# Helices 1 and 4 of a Minibinder at the F91 Surface of Protein E6

F91 was the most distinctive residue of the site. This phenylalanine of the target sat in a loop, with greasy F87 and M88 shortly before it in sequence and charged D92 and R93 directly after it. A binder there had to cover hydrophobic side chains and satisfy polar ones within a few residues. The target was protein E6 from Dyopsipapillomavirus 1, or possibly one domain of it.

Target sequence: MLSSDINLRHTGHWLLMALPQSLRALQEYLGLENLSDLLCTCMYCGRYLSYADKVLFDHSGLKIFWQDGAFFGSCYCCVRATARVEFMSFFDRVVTVQQAERREGVPFTQIKVRCLGCLRELNHVEKCDVICSDSDCFIVRGSIRTVCVVCRIGL

The binder was a minibinder of 86 residues.

Starting binder sequence: MSIFLIAKLAIGLQKLADRGREITEEELEEFADRFADENYELFAAEEEEEEEEEESDEERYRRFRREVLELARRFARRMNARFRAQ

Predicted complex (target, then binder):
């Protein structure tokens, strides 16, 4: 096997794995004083992300899309539009918390759950709220989703 | 239609699917009637924030019902396919 060559590719792999995945990390990587100075376009619509878009992107736990040394984020409007299309296209079934736990084989608080409407990953407290309220969850493209409070009132 | 309304639609339709038998077109029509009646006020309120040449209230209701029925059919086809695969 080409272990020494793999080590060279592995070294290049380490550099690629070191690439920032959040816009805050990218800001630091590029040495920018302000997030507002970061010029980032949306992978879907091509428009520059606003400051609010950048904050929401990172808050949602979304990852920078790297292509040929270029980077792209996603604006909030396009994220929500994508979430809606994904739900309509790939909705499978409604499940209870208990059914989700059986499907994933772990307690609900350990399941990665994103919002159906904005794709933001729910934190531990939010998952506990879903359990306590016995809220319905949704299977979309094999993943567990639920509707966050913001999407419940803002759509 | 907002994601909240779409989610409510999916929940209601899942209750039909939980009966353990295929959902018929007649049941989908009845579902759409019930869902549109129950949720029209919310749908109309969401639509008011769009400043466009307005449909009449009756035209908007009919459009809403049509959208509900089309989406219900789409989801039901997937649910029914699972029964056939058993």
């Amino acid at each position: 096997m080409l272990s020494s060559d793999i080590n060279l590719r592995h070294t290049g792999h380490w550099l690629l794995m070191a690439l920032p995945q959040s816009l805050r990390a990218l800001q630091e990587y590029l040495g920018l004083e302000n997030l507002s100075d970061l010029l980032c376009t949306c992978m879907y619509c091509g428009r520059y992300l606003s400051y609010a878009d950048k904050v929401l992107f990172d808050h949602s736990g979304l990852k920078i899309f790297w292509q040929d040394g270029a980077f792209f984020g996603s604006c909030y409007c396009c994220v929500r539009a994508t979430a809606r299309v994904e739900f309509m296209s790939f909705f499978d079934r409604v499940v209870t918390v208990q059914q989700a736990e059986r499907r994933e084989g772990v307690p609900f608080t350990q399941i990665k759950v994103r919002c159906l409407g904005c794709l933001r990953e729910l934190n531990h407290v939010e998952k506990c709220d879903v359990i306590c309220s016995d809220s319905d969850c949704f299977i979309v493209r094999g993943s567990i989703r639920t509707v966050c409070v913001v999407c419940r009132i803002g759509l | 239609m907002s994601i909240f309304l779409i989610a409510k639609l999916a929940i209601g339709l899942q209750k039909l699917a939980d009966r353990g038998r295929e959902i018929t077109e007649e049941e989908l029509e009845e579902f759409a009637d019930r869902f549109a009646d129950e949720n029209y006020e919310l749908f109309a309120a969401e639509e008011e924030e769009e400043e466009e040449e307005e449909e009449s209230d009756e035209e908007r209701y009919r459009r809403f019902r049509r959208e509900v029925l089309e989406l219900a059919r789409r989801f039901a086809r997937r649910m029914n396919a699972r029964f056939r695969a058993q």

In the starting model, two binder helices met the target. Helix 1 placed I3, I6, A7, A10 and I11 against a largely hydrophobic surface that included F87, L116 and F138. Helix 4 added L71, F75 and M79 around M88 and F91, while R78 and R82 reached the polar stretch from M88 to D92. Each candidate below changed one binder residue in the parent sequence, meaning the best design so far. All structures and outcomes were computed, not measured, and experiments might disagree with them.

## Helix 1 at F138 and V94

The first candidate carried A7->P, in helix 1 of the binder. In silico, A7->P should lower affinity for the target, and by a large margin, so the parent sequence stayed as it was. The parent's A7 had rested against F138 of the target. With proline the model gave no trustworthy placement of the binder, so no new contacts could be read. Proline fits poorly within a helix, and a disturbed helix 1 was the likely reason.

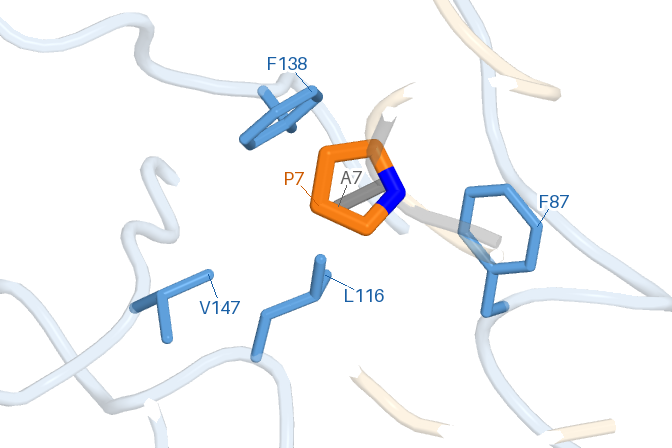
Close-up of A7->P, with the old side chain in gray, the new one in orange and target residues F87, L116, F138 and V147 in blue. Throughout, dashed lines are the polar contacts of just the one model drawn; the text goes by what most predictions agree on, which may be fewer bonds.

The next candidate carried Q14->Y, further along helix 1. Our model estimated that Q14->Y greatly diminished binding, and the edit was dropped. The side chain of Q14 had hydrogen-bonded to the backbone of the target's V94 and also lain against that residue. The tyrosine variant, too, lacked a reliable pose. Tyrosine is bulkier than glutamine, and this may have been too much for the position, though without a dependable model that remained a guess.

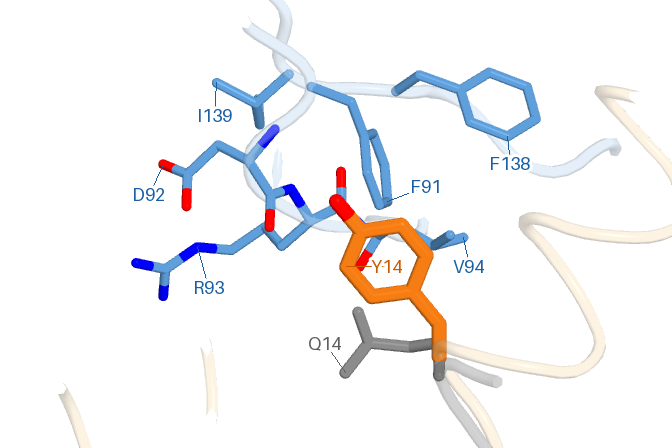
Close-up of Q14->Y, with the variant laid onto the earlier design's pose, beside target residues F91, D92, R93, V94, F138 and I139.

## The start of helix 1 at R152

F4->Y changed a residue near the start of helix 1. With F4->Y in place, predicted binding to the target was stronger than for the parent sequence, and the edit was carried forward. Both the old phenylalanine and the new tyrosine packed against R152 of the target. Elsewhere, R82 of the binder no longer packed on the target's R93. Tyrosine keeps the aromatic ring and adds a polar hydroxyl, which probably suited a charged neighbor better than a wholly greasy side chain did.

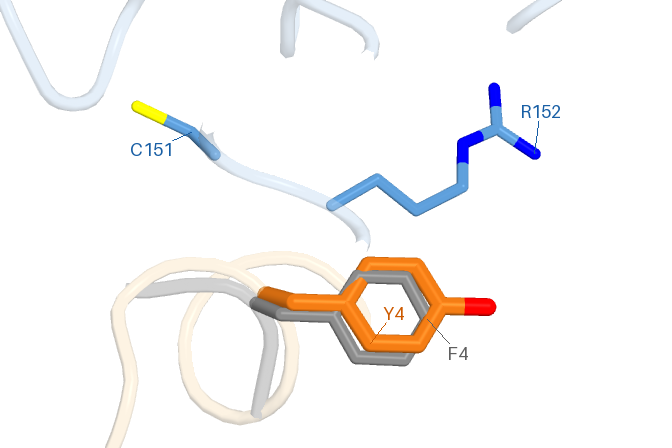
Close-up of F4->Y beside target residues C151 and R152.

## Helix 4 along the polar edge

R82->G was made in helix 4, now in the parent sequence containing Y4. For variant R82->G on the binder, predicted affinity decreased relative to the parent sequence, which was therefore retained. R82 had formed a salt bridge with D92 of the target, hydrogen-bonded to its backbone and packed against it, despite the like charge of R93 nearby. Glycine kept no steady contact with the target. The loss of a positive charge opposite D92 was the likely cause.

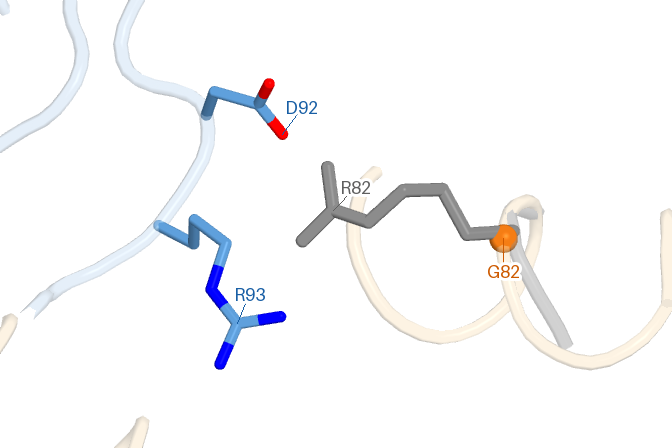
Close-up of R82->G beside target residues D92 and R93.

R78->N shortened another arginine of helix 4. In silico, R78->N should not appreciably alter affinity for the target, and it was not adopted. The side chain of R78 had hydrogen-bonded to the backbone of the target's M88, S89 and F91, whereas N78 made only a marginal contact with F91. At the same time, I6 of the binder gained packing on M88. The contacts alone did not explain why so large a loss of hydrogen bonds left the prediction nearly unchanged.

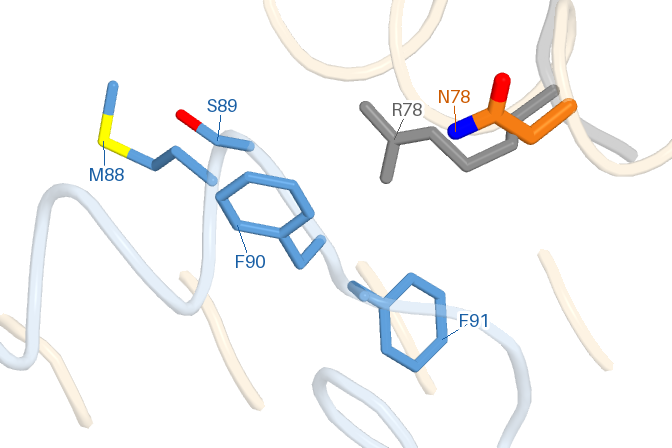
Close-up of R78->N beside target residues M88, S89, F90 and F91.

## Helix 1 across the hydrophobic surface

I11->V trimmed a residue in the middle of helix 1. Our model estimated that I11->V did not appreciably change binding, and the parent sequence kept its isoleucine. Both side chains packed on V94, D136 and F138 of the target. The only listed difference lay elsewhere, where R82 of the binder no longer packed on D92. Valine is slightly smaller than isoleucine but equally nonpolar, which was consistent with the unchanged local contacts.

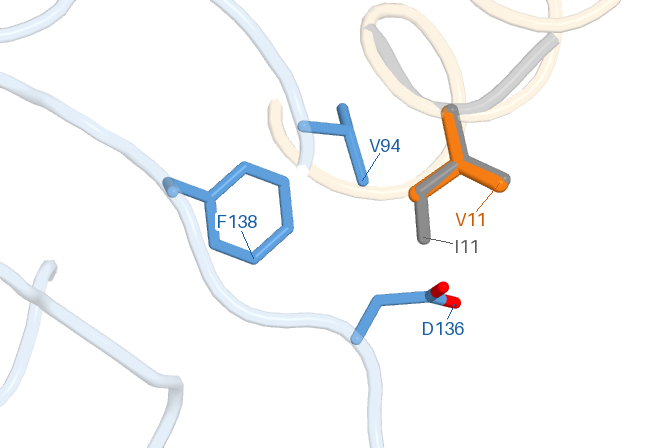
Close-up of I11->V beside target residues V94, D136 and F138.

I6->M replaced a branched side chain of helix 1 with a longer, unbranched one. With I6->M in place, predicted binding to the target was stronger than for the parent sequence, and methionine was carried forward. I6 had packed on R84 and F87 of the target; M6 held both and added M88. Phenylalanine F75 of the binder also gained packing on F87. A longer, flexible, nonpolar side chain plausibly covered this greasy surface more fully.

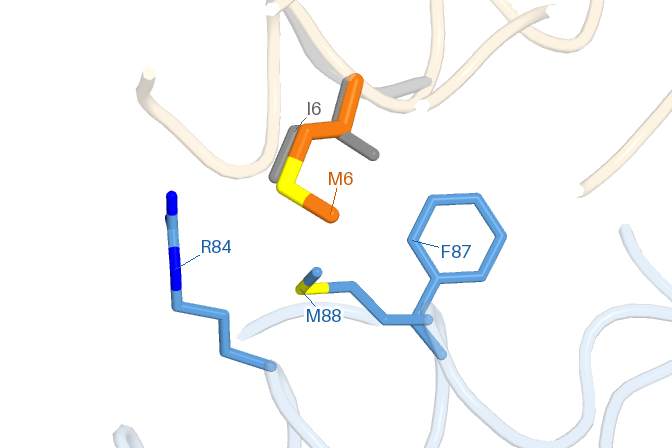
Close-up of I6->M beside target residues R84, F87 and M88.

I11->V was then made again, this time in the parent sequence that already held Y4 and M6. For this variant on the binder, predicted affinity increased relative to the parent sequence, and valine was carried forward. The residue packed on V94, D136 and F138 of the target before and after, with no other contact change. The contacts therefore did not account for the gain. Nor did they show why the same edit had fared differently earlier; the altered background or uncertainty in the predictions could have been responsible.

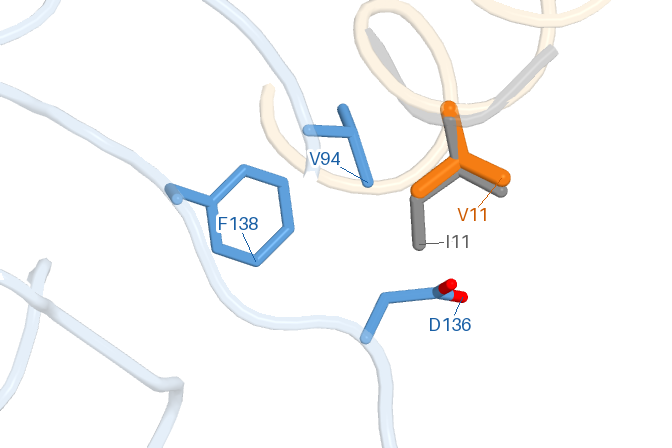
Close-up of I11->V, made in the background with M6, beside target residues V94, D136 and F138.

## The loop between helices 3 and 4

S56->D introduced a negative charge in a loop of the binder. In silico, S56->D should not appreciably alter affinity for the target, and the parent sequence kept its serine. Neither residue held a steady contact with the target, and no other contact changed. The distance from the interface was probably why the added charge mattered little.

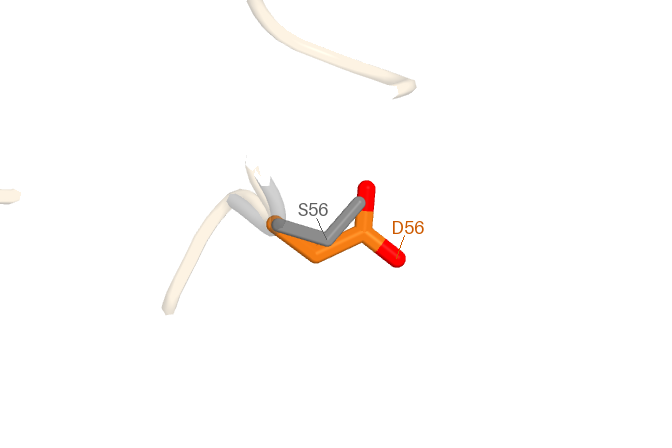
Close-up of S56->D, where no target residue was close enough to be drawn.

## R152, the M88 to F91 backbone and helix 3

Y4->N returned to the start of helix 1. Our model estimated that Y4->N did not appreciably change binding, so tyrosine was retained. Y4 had packed on the target's R152. The side chain of N4 also packed there and hydrogen-bonded to the backbone of C151 and R152, while neighboring I3 of the binder lost its packing on C151. The new polar contacts may have offset the loss of the aromatic ring.

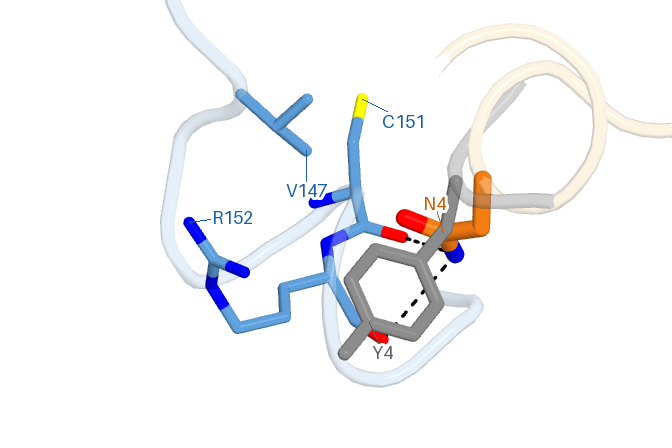
Close-up of Y4->N beside target residues V147, C151 and R152.

R78->Y put an aromatic residue at the helix 4 position tested earlier with asparagine. With R78->Y in place, predicted binding to the target was weaker than for the parent sequence, which kept its arginine. Y78 retained packing on S89 and the hydrogen bonds to the backbone of M88 and S89, but lost the one to F91. That loss could not be the whole explanation, because N78 had lost all three bonds without a clear penalty. A bulky ring may simply have suited the position less well.

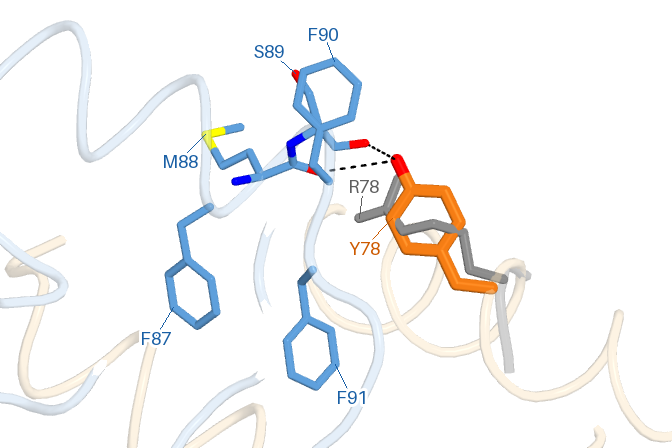
Close-up of R78->Y beside target residues F87, M88, S89, F90 and F91.

E50->A removed a negative charge from helix 3 of the binder. For variant E50->A, predicted affinity roughly matched that of the parent sequence, and the glutamate stayed. Neither side chain held a steady contact with the target. I3 lost its packing on C151, as it had with Y4->N, again without a clear change in the prediction. With no direct role at the interface, position 50 probably had little influence.

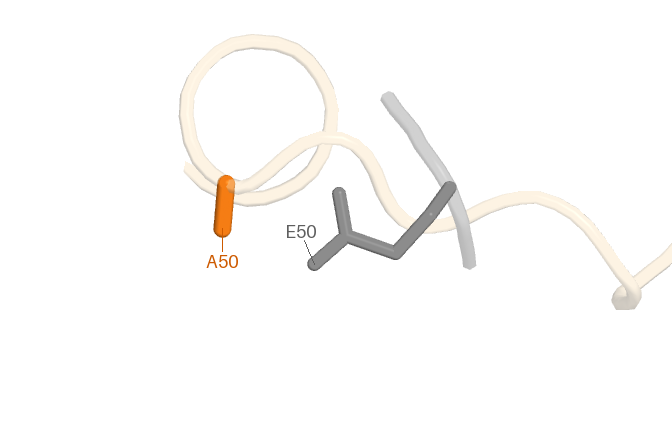
Close-up of E50->A, with the old binder laid onto the new pose and no target residue close enough to be drawn.

## M88, F138 and the F87 to L116 surface

L71->A shortened a hydrophobic residue of helix 4. In silico, L71->A should lower affinity for the target substantially, and leucine was kept. L71 had packed on M88 of the target. The alanine variant had no dependable pose, so its replacement contacts were unknown. Alanine offers much less nonpolar surface, and weaker cover over M88 was a reasonable explanation.

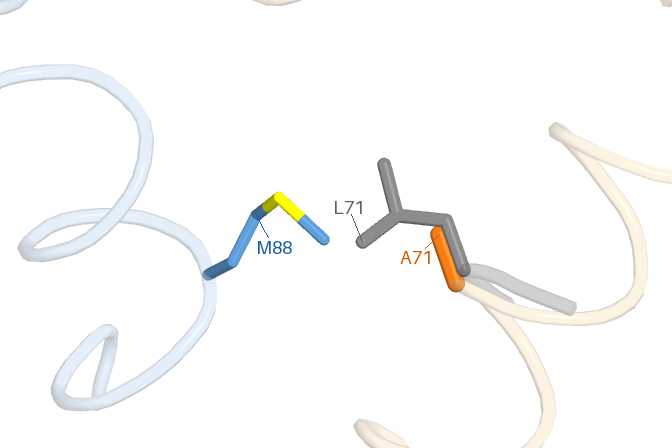
Close-up of L71->A, with the variant laid onto the earlier design's pose, beside target residue M88.

A7->L enlarged the helix 1 residue previously tested as proline. Our model estimated that A7->L greatly diminished binding, and alanine remained. A7 had touched only F138 of the target, whereas L7 packed on L116, F138 and V147. Around it, I3 lost F87 and L116 but gained L155, and Y4 lost R152. A10 gained F87 and F75 gained D92. The larger side chain probably displaced its neighbors, so its own added contacts did not help overall.

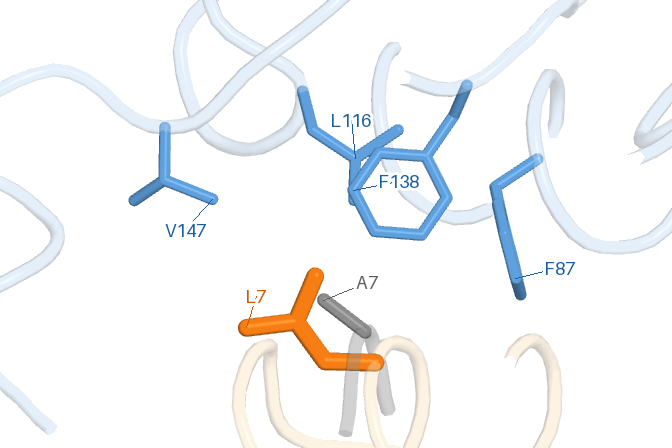
Close-up of A7->L beside target residues F87, L116, F138 and V147.

I3->L exchanged two hydrophobic residues of equal size near the start of helix 1. With I3->L in place, predicted binding to the target was far weaker than for the parent sequence, which kept isoleucine. I3 had packed on F87, L116, G117 and C151. L3 lost F87 but added V147 and L155. Y4 also lost R152, M6 lost M88 and F75 lost F87, while A10 gained F87 and R78 gained a hydrogen bond to the backbone of D92. Since size and polarity were matched, the different branching of leucine may have fitted less well.

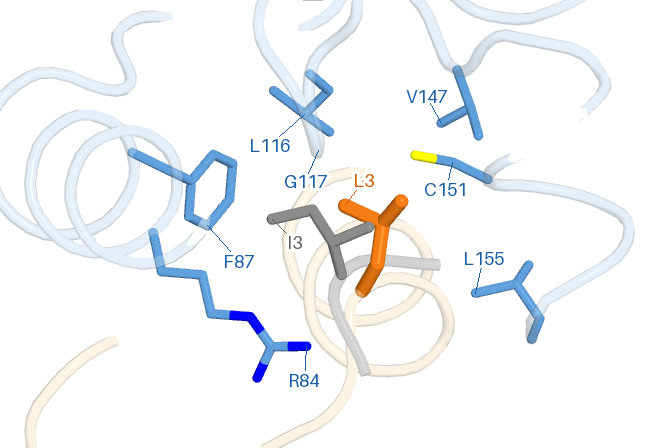
Close-up of I3->L beside target residues R84, F87, L116, G117, V147, C151 and L155.

## The resulting interface

The overall best design combined F4->Y, I6->M and I11->V, and was predicted to bind far better than the starting binder. Its interface was modelled with confidence.

Final binder sequence: MSIYLMAKLAVGLQKLADRGREITEEELEEFADRFADENYELFAAEEEEEEEEEESDEERYRRFRREVLELARRFARRMNARFRAQ

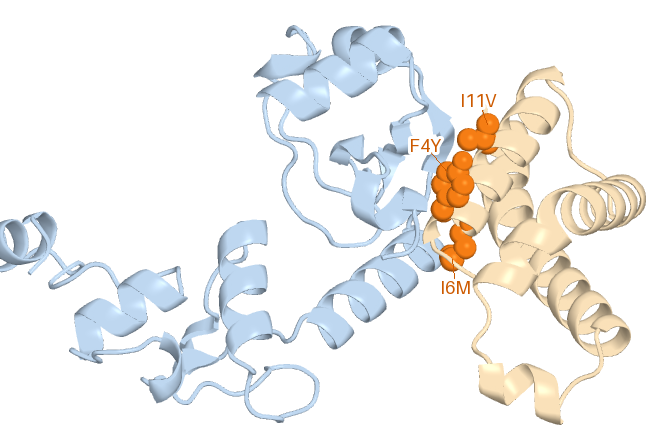
The whole final complex, with the target in pale blue, the binder in pale orange and the side chains that differ from the start as orange spheres.

## What this target wants from a binder

The predictions favored a closely fitted hydrophobic face on helix 1. Position 3 called for isoleucine over leucine near F87 and L116. Position 6 favored methionine, whose length reached M88 as well as R84 and F87. Position 7, against F138, needed a small residue compatible with a helix: both proline and bulky leucine were strongly disfavored. Valine at position 11 was at least as good as isoleucine, with a benefit seen in only one of two backgrounds.

Polar character helped at the edges. Beside R152, position 4 favored tyrosine over phenylalanine, but asparagine performed about as well as tyrosine, so a ring was not essential. Glutamine was preferred to tyrosine at position 14, next to V94. On helix 4, leucine at position 71 was needed over M88 when compared with alanine, and arginine at position 82 suited acidic D92 better than glycine. Position 78 was less clear: arginine and asparagine were nearly equal, while tyrosine was worse.

Positions 50 and 56, away from the interface, tolerated the single changes tried. The predictions therefore favored keeping the helices intact, matching charge at D92, and avoiding bulk that pushes neighboring side chains out of place, even when it adds contacts of its own.